# Reshaping a nanobody against a truncated hemoglobin

The starting design is a 122-residue nanobody modelled against the group 1 truncated hemoglobin of Bailinhaonella thermotolerans.

Target: MDLSVYERLGGSYTLARVIPHFYVRLLTDSALAGRLRGVDVGRLACRQLEFLGALMGGPPMGRDVDLAGAHRRLGITDGDFDRAVAHLAESLRAHGATAEEAEVVVECVGLFRDQIVSAPVDTA

Starting design: QVQLQESGGGLVQAGGSLRLSCAASGNLDNIVKMGWYRQAPGKERELVAGILGGGGTIYADSVKGRFTISRDNAKNTVYLQMNSLKPEDTAVYYCAVHLVRRSGGVRLESYWGQGTQVTVSS

Modelled complex:
Amino acid sequence: MDLSVYERLGGSYTLARVIPHFYVRLLTDSALAGRLRGVDVGRLACRQLEFLGALMGGPPMGRDVDLAGAHRRLGITDGDFDRAVAHLAESLRAHGATAEEAEVVVECVGLFRDQIVSAPVDTA
Amino acid sequence: QVQLQESGGGLVQAGGSLRLSCAASGNLDNIVKMGWYRQAPGKERELVAGILGGGGTIYADSVKGRFTISRDNAKNTVYLQMNSLKPEDTAVYYCAVHLVRRSGGVRLESYWGQGTQVTVSS
């Protein structure tokens, strides 16, 4: 049996290192840092660890996924999304993912683009 | 190869219910997400509901609380129970499955059904 990307990379231990590195990259990217102003990064990181783990073939989430609710007021554009997933790919590669594995994870996250991207100023 | 067959669409009065089915066949190893998208005339296709390979569910905000997605693993079939239907739910509904293939290199593959019309009259 082929190992899942999750198993091959070392499971939750590795993701617990990937996610903080990913957020450091986002917060230091001047094009994205403003979107994260006032965000509780620690709380989001825990939820993202569960979500990414499930996408990579790890344990199922214990709850429904509310990506739209989690991102609704951040004003994420398509360009912001593309830039963010590039940082995710770099963080995965920095922690042992092959280029192919990082690309597949980014593509899997891409299946949820319309739940994450919102119109800027989409308030009634 | 994966084949998807949708059924269960039709015309229903507002407030009514419909149940969509999508039977999948072929090599279904390593599903990332399986579920339903919809496209109304002049609009982009949007995710309605999905089941992750591990069993977690996701819903569009506009259908949360009204629609329920479920899966029968023995038949490789996913269902969308649509309750409290509104005219704005009128669209063609498409079943989709997204899988990771690991033989011959790792890649994401996506397969789509032909679509089934749902029309909700006021």

Numbering runs sequentially along each chain, and residues belong to the binder unless marked as the target's. CDR1 and CDR3 lie against a helical stretch bearing target V104, C108 and L111. CDR2 follows a target loop, with T57 pairing backbones with target V65 and I58 nestling among target V65, L67 and F112. Framework residues D61 and K64 form salt bridges with target R72 and D66, respectively.

All structures and changes in binding are computed, not measured. Each variant is built from and compared with the reference, the best design so far.

## 1. V32L+V100I

True or false: V32L+V100I is predicted to strengthen binding. False; predicted binding gets much weaker.

In the reference, V32 touches target C108 and L111, and V100 touches target V104. The variant cannot be placed reliably, so its contacts are unknown. Both substitutions add bulk, which may crowd the helix.

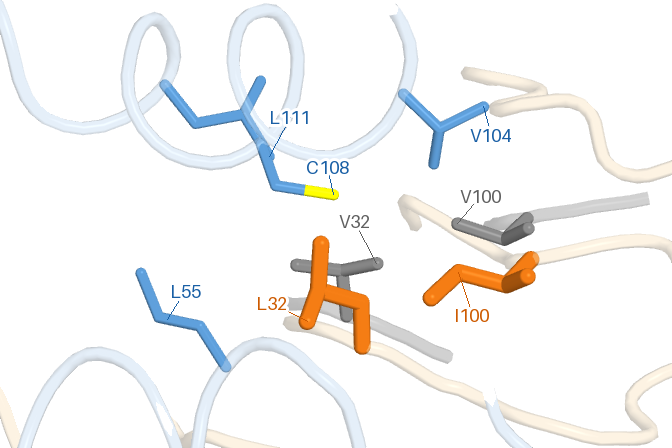
V32L+V100I, with old side chains gray, new ones orange, and target L55, V104, C108 and L111 blue. Here and below, any dashes link polar atoms that lie close in one sampled model; the text goes by what most predictions agree on, which may be fewer bonds.

## 2. G54V+R107Y

Up, down or flat: predicted binding after G54V+R107Y? Down.

G54 only grazes target P60, as R107 does target V104. Valine restricts a flexible backbone and tyrosine removes a positive charge, but without a dependable pose the cause stays open. The starting design remains the reference.

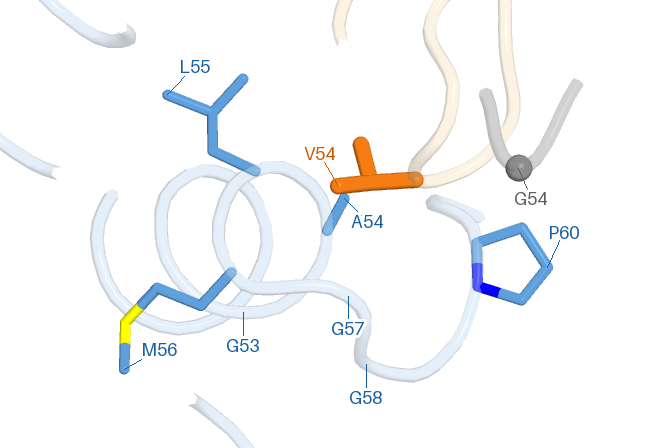
G54V laid onto the reference pose, beside target A54, G57 and P60.

## 3. I58M+V106L

Does I58M+V106L weaken or strengthen the modelled association? It strengthens it, and this variant becomes the reference.

M58 keeps target V65 and F112 but gives up L67. Like valine, L106 touches target E100 and V104; it also reaches target E101 and makes a backbone hydrogen bond to E100. Backbone bonds also appear from Y59 to target Q115 and from L108 to target E107. Leucine's longer reach plausibly helps, though neither substitution is tested alone.

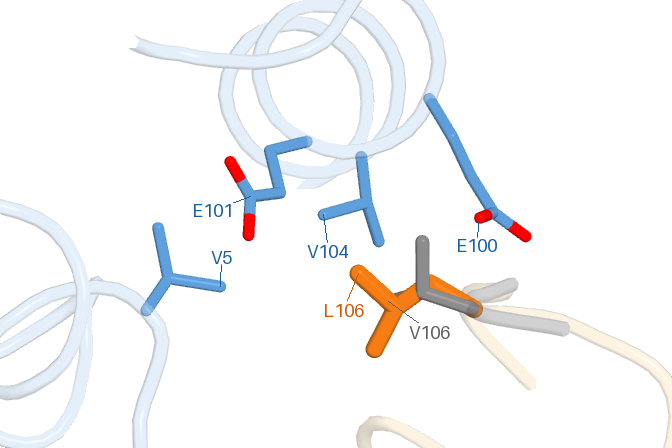
V106L beside target V5, E100, E101 and V104.

## 4. G54V+G105S

What is the expected affinity change for G54V+G105S? None to speak of, so the reference stays.

V54 rests against target A54, G57 and P60, where glycine made only glancing contact. S105, like glycine, hardly meets target E100. V32 gains target L55, while Y59 loses its bond to target Q115, so gains and losses may cancel.

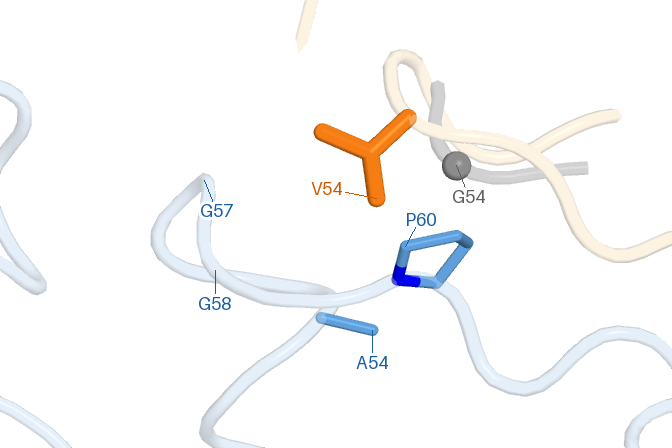
G54V beside target A54, G57, G58 and P60.

## 5. R107K+L108V

Will R107K+L108V let the binder engage the target more strongly? No, it is predicted to bind about as strongly, and is not kept.

K107 remains positive and peripheral. V108 preserves leucine's contacts with target E107, C108 and L111, including the backbone bond, suggesting that a smaller aliphatic side chain suffices. Contacts with target Q115 and D2 disappear without evident net cost.

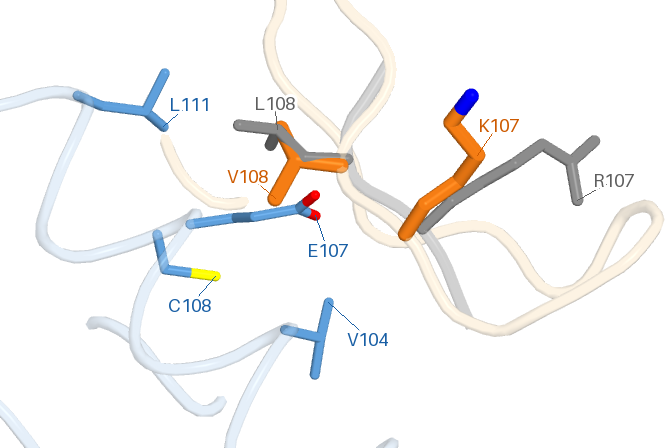
R107K+L108V beside target V104, E107, C108 and L111.

## 6. G54M+M58V

Is G54M+M58V predicted to strengthen or weaken binding? To weaken it greatly.

Despite its size, M54 only brushes target A54 and P60. V58 retains methionine's partners, target V65 and F112. Elsewhere, L52 loses target F51 and L108 loses its bond to target E107. Short, branched valine may fill its site less well, or M54 may disturb the loop.

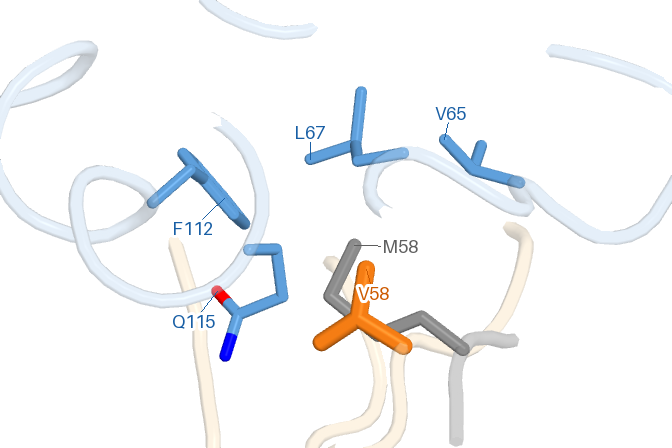
M58V beside target V65, L67, F112 and Q115.

## 7. Y59L+L108W

True or false: Y59L+L108W improves predicted binding. False; it becomes far weaker.

In the reference, Y59 bonds through its backbone to target Q115, and L108 lies against target E107, C108 and L111. No trustworthy pose emerges for the variant. Tryptophan may be too bulky for that helix face, although losing the ring at 59 could also matter.

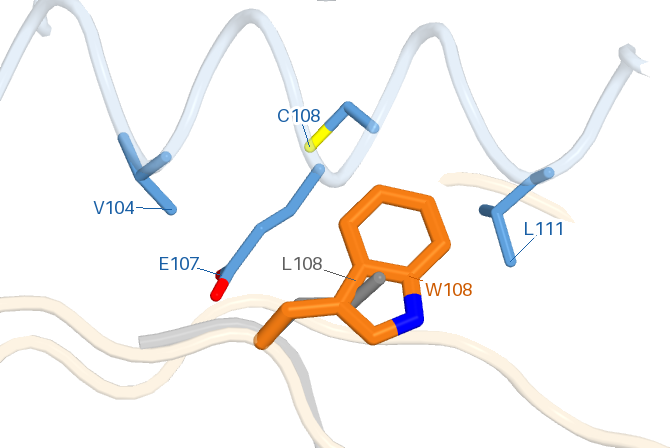
L108W laid onto the reference pose, beside target E107, C108 and L111.

## 8. V100D+L106Q

Up, down or flat: computed binding after V100D+L106Q? Sharply down.

V100 and L106 both cover target V104 in the reference. The variant's placement is uncertain, but burying charged or polar groups against a valine is generally costly, and the nearby target E100 and E101 could repel aspartate.

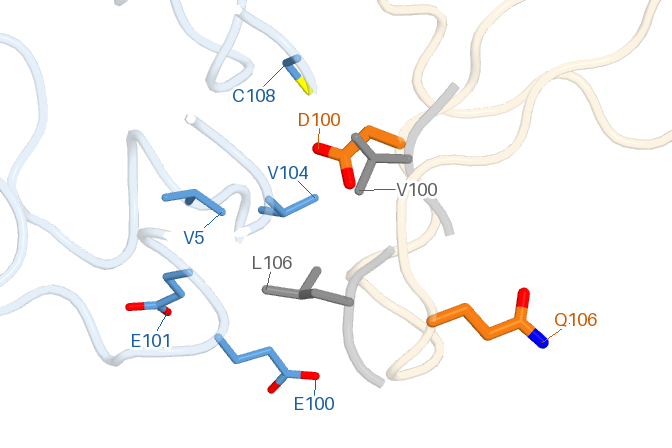
V100D+L106Q laid onto the reference pose, beside target V5, E100, E101 and V104.

## 9. T57N+R102S

Does T57N+R102S weaken or strengthen the predicted association? It strengthens it, and both substitutions are carried forward.

N57 keeps the backbone pairing with target V65 but drops threonine's hydrogen bond to target D64. Small, polar S102 hydrogen-bonds to target D2, which arginine merely leaned against. G54 gains a backbone bond with target A54, and V32 and V100 reach target L55 and V5, respectively, while Y59 loses its bond to target Q115. The benefit may come from this broader settling.

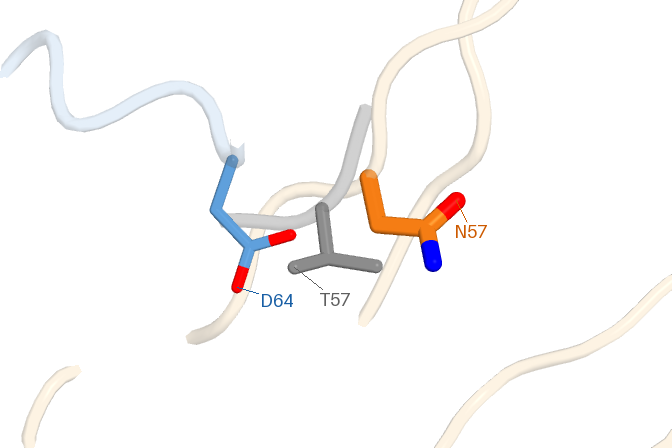
T57N beside target D64.

## 10. K33Y+G105E

What is the expected affinity change for K33Y+G105E? An increase, making this the new reference.

Y33 meets target F112 as lysine did, but an uncharged ring may suit that aromatic neighbour better. E105 presses closer to target E100 than glycine did, despite their like charges. L47, L52 and Y59 gain target F112, L55 and D64, respectively, while V32 loses target L111, L52 loses target F112, and L108 loses its backbone bond. Neither substitution can take sole credit.

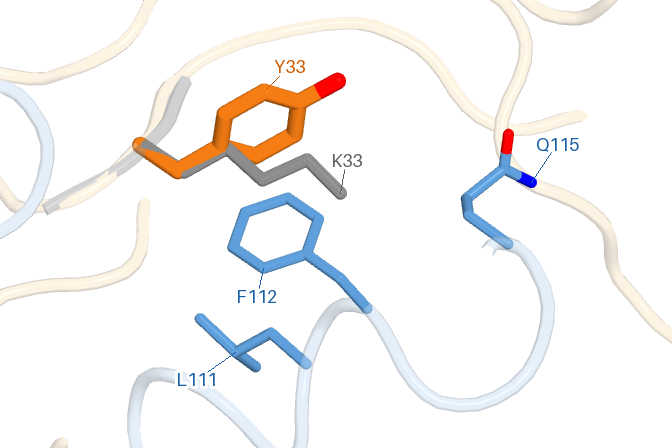
K33Y beside target L111, F112 and Q115.

## 11. M58K+L106N

Will M58K+L106N let the binder engage more strongly? No, far less strongly, according to the prediction.

In this reference, M58 sits among target V65, L67 and F112, and L106 spans target R8, E100, E101 and V104. The variant finds no convincing pose, plausibly because two hydrophobic anchors become charged or polar at once.

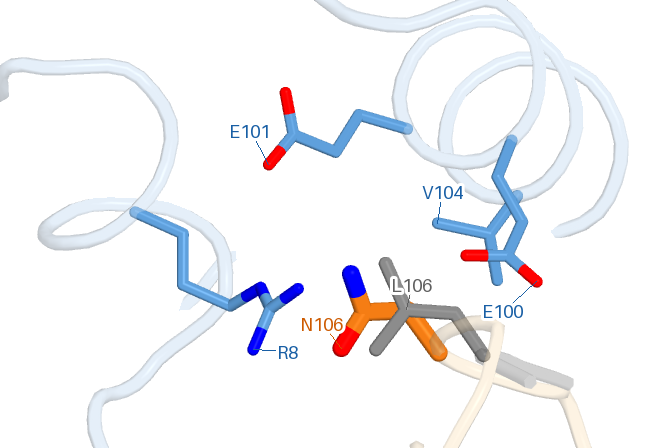
L106N laid onto the reference pose, beside target R8, E100, E101 and V104.

## 12. G54M+L108Y

Is G54M+L108Y predicted to strengthen or weaken binding? To weaken it substantially.

M54 touches target P60 but forfeits glycine's backbone bond with target A54. Y108 keeps leucine's partners, while L52, Y59 and E105 lose their packing against target V65, D64 and E100, respectively. Added bulk at either position may displace neighbouring residues.

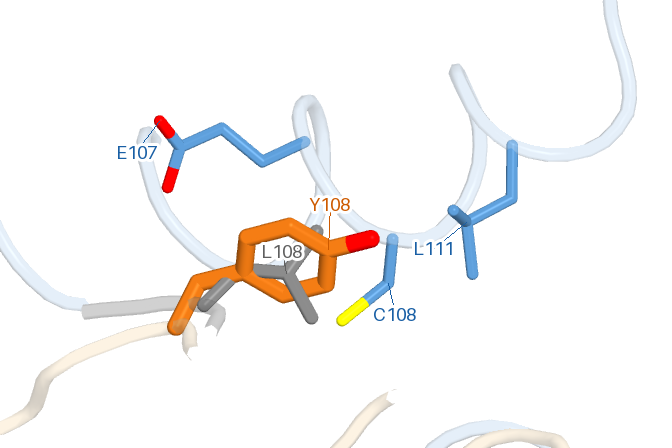
L108Y beside target E107, C108 and L111.

## 13. G54T+N57I

Up, down or flat: modelled binding after G54T+N57I? Down.

Both positions keep their backbone bonds. T54 adds hydrogen bonds to the backbone of target A54 and G58 and touches target G57 and P60, while I57 lies against target D64. However, G55 loses its bond with target M61, and L52 and Y59 lose target L55 and D64. The local gains may come at the expense of the whole loop's fit.

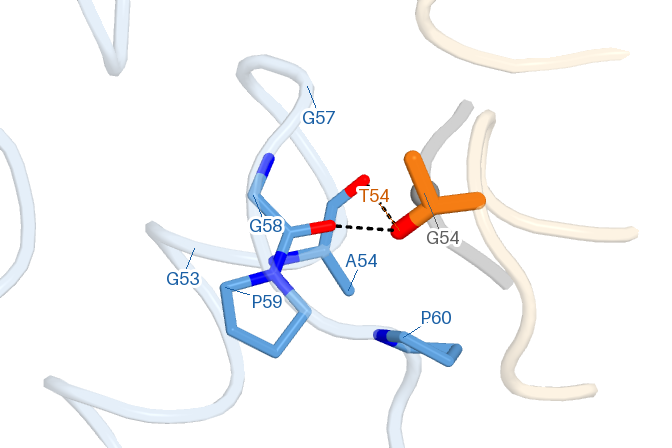
G54T beside target A54, G57, G58 and P60.

## 14. G53E+N57R

Does G53E+N57R weaken or strengthen the computed association? It weakens it severely.

R57 keeps the backbone pairing and adds a salt bridge with target D64. E53 finds no stable partner where glycine skimmed target A54. Despite gains at M58 and L108, L52 loses target A54 and V65, and G54 loses its backbone bond. The salt bridge apparently cannot offset a disturbed CDR2.

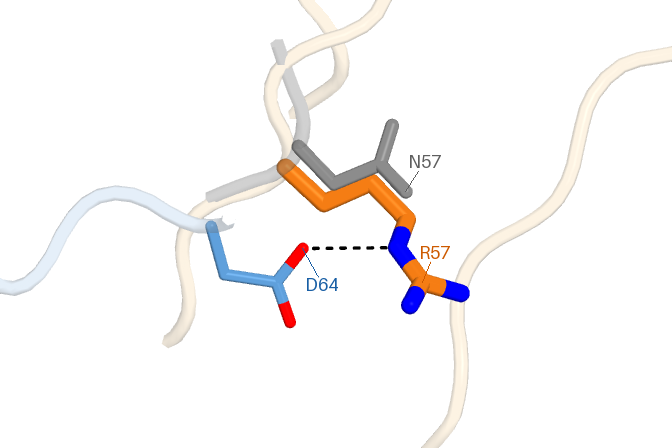
N57R beside target D64.

## 15. N57T+M58I

What is the expected affinity change for N57T+M58I? A large decrease.

Both substitutions restore starting residues. T57 adds hydrogen bonds with target R63 and D64, while I58 keeps target L67 and F112 but loses V65. G55 also loses its bond with target M61. As with M58V, branching close to the backbone may fit poorly at 58, though neither variant isolates that effect.

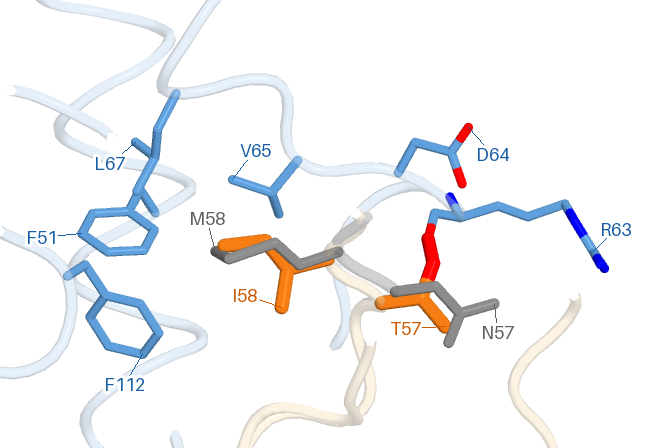
N57T+M58I beside target R63, D64, V65, L67 and F112.

## 16. L106E+L108V

True or false: L106E+L108V strengthens predicted binding. False; it falls steeply.

E106 forms a salt bridge with target R8 and a backbone bond to target E100, but abandons leucine's contacts with target E101 and V104. V108 keeps the same partners and was tolerated in variant 5. That points to E106, which trades hydrophobic cover for a negative charge beside target glutamates.

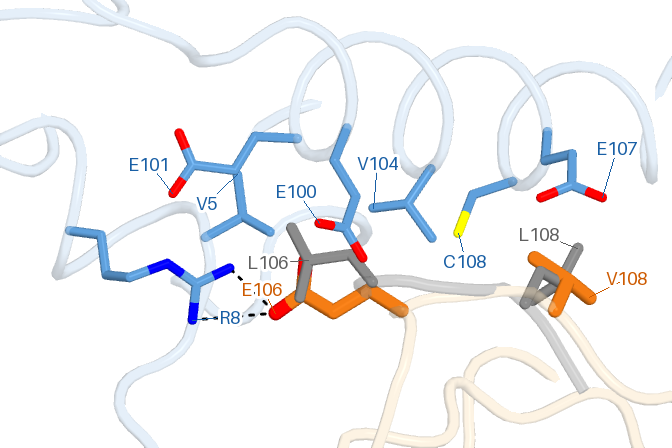
L106E+L108V beside target R8, E100, E101, V104 and E107.

## What this target wants

The best design is variant 10, carrying K33Y+T57N+I58M+R102S+G105E+V106L. Its interface is confidently modelled, and its predicted binding is far better than the starting design's.

Final design: QVQLQESGGGLVQAGGSLRLSCAASGNLDNIVYMGWYRQAPGKERELVAGILGGGGNMYADSVKGRFTISRDNAKNTVYLQMNSLKPEDTAVYYCAVHLVRSSGELRLESYWGQGTQVTVSS

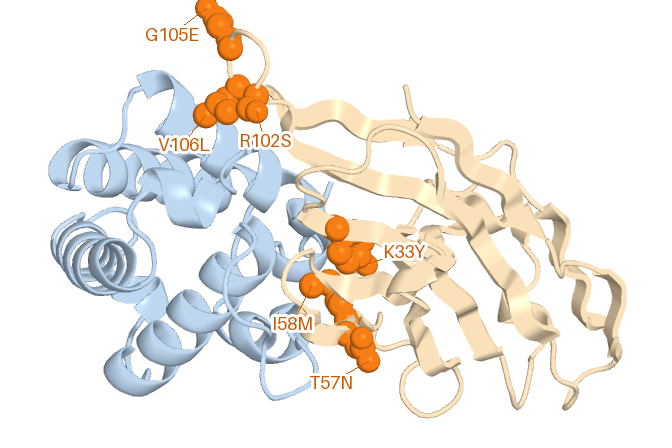
The final complex, with the target pale blue, the binder pale orange, and side chains that differ from the start as orange spheres.

The predictions favor hydrophobic cover on two patches. Y33, L47, L52 and flexible M58 gather around target V65 and F112, while aliphatic V32, V100, L106 and L108 line the helix bearing target V104, C108 and L111. Leucine appears best suited to 106, and either leucine or valine serves at 108.

They also favor a CDR2 that bonds through its backbone at G54, G55 and N57, with glycine retained at 53 and framework salt bridges from D61 and K64 alongside. Valine at 54 is tolerated in one setting but brings no evident gain.

The predictions disfavor variants with charged or polar residues at 58, 100 or 106, large aromatics at 108, methionine at 54, or extra bulk at both 32 and 100. Because substitutions come in pairs, these preferences remain inferences. An added hydrogen bond or salt bridge is best judged together with what the neighbouring residues lose.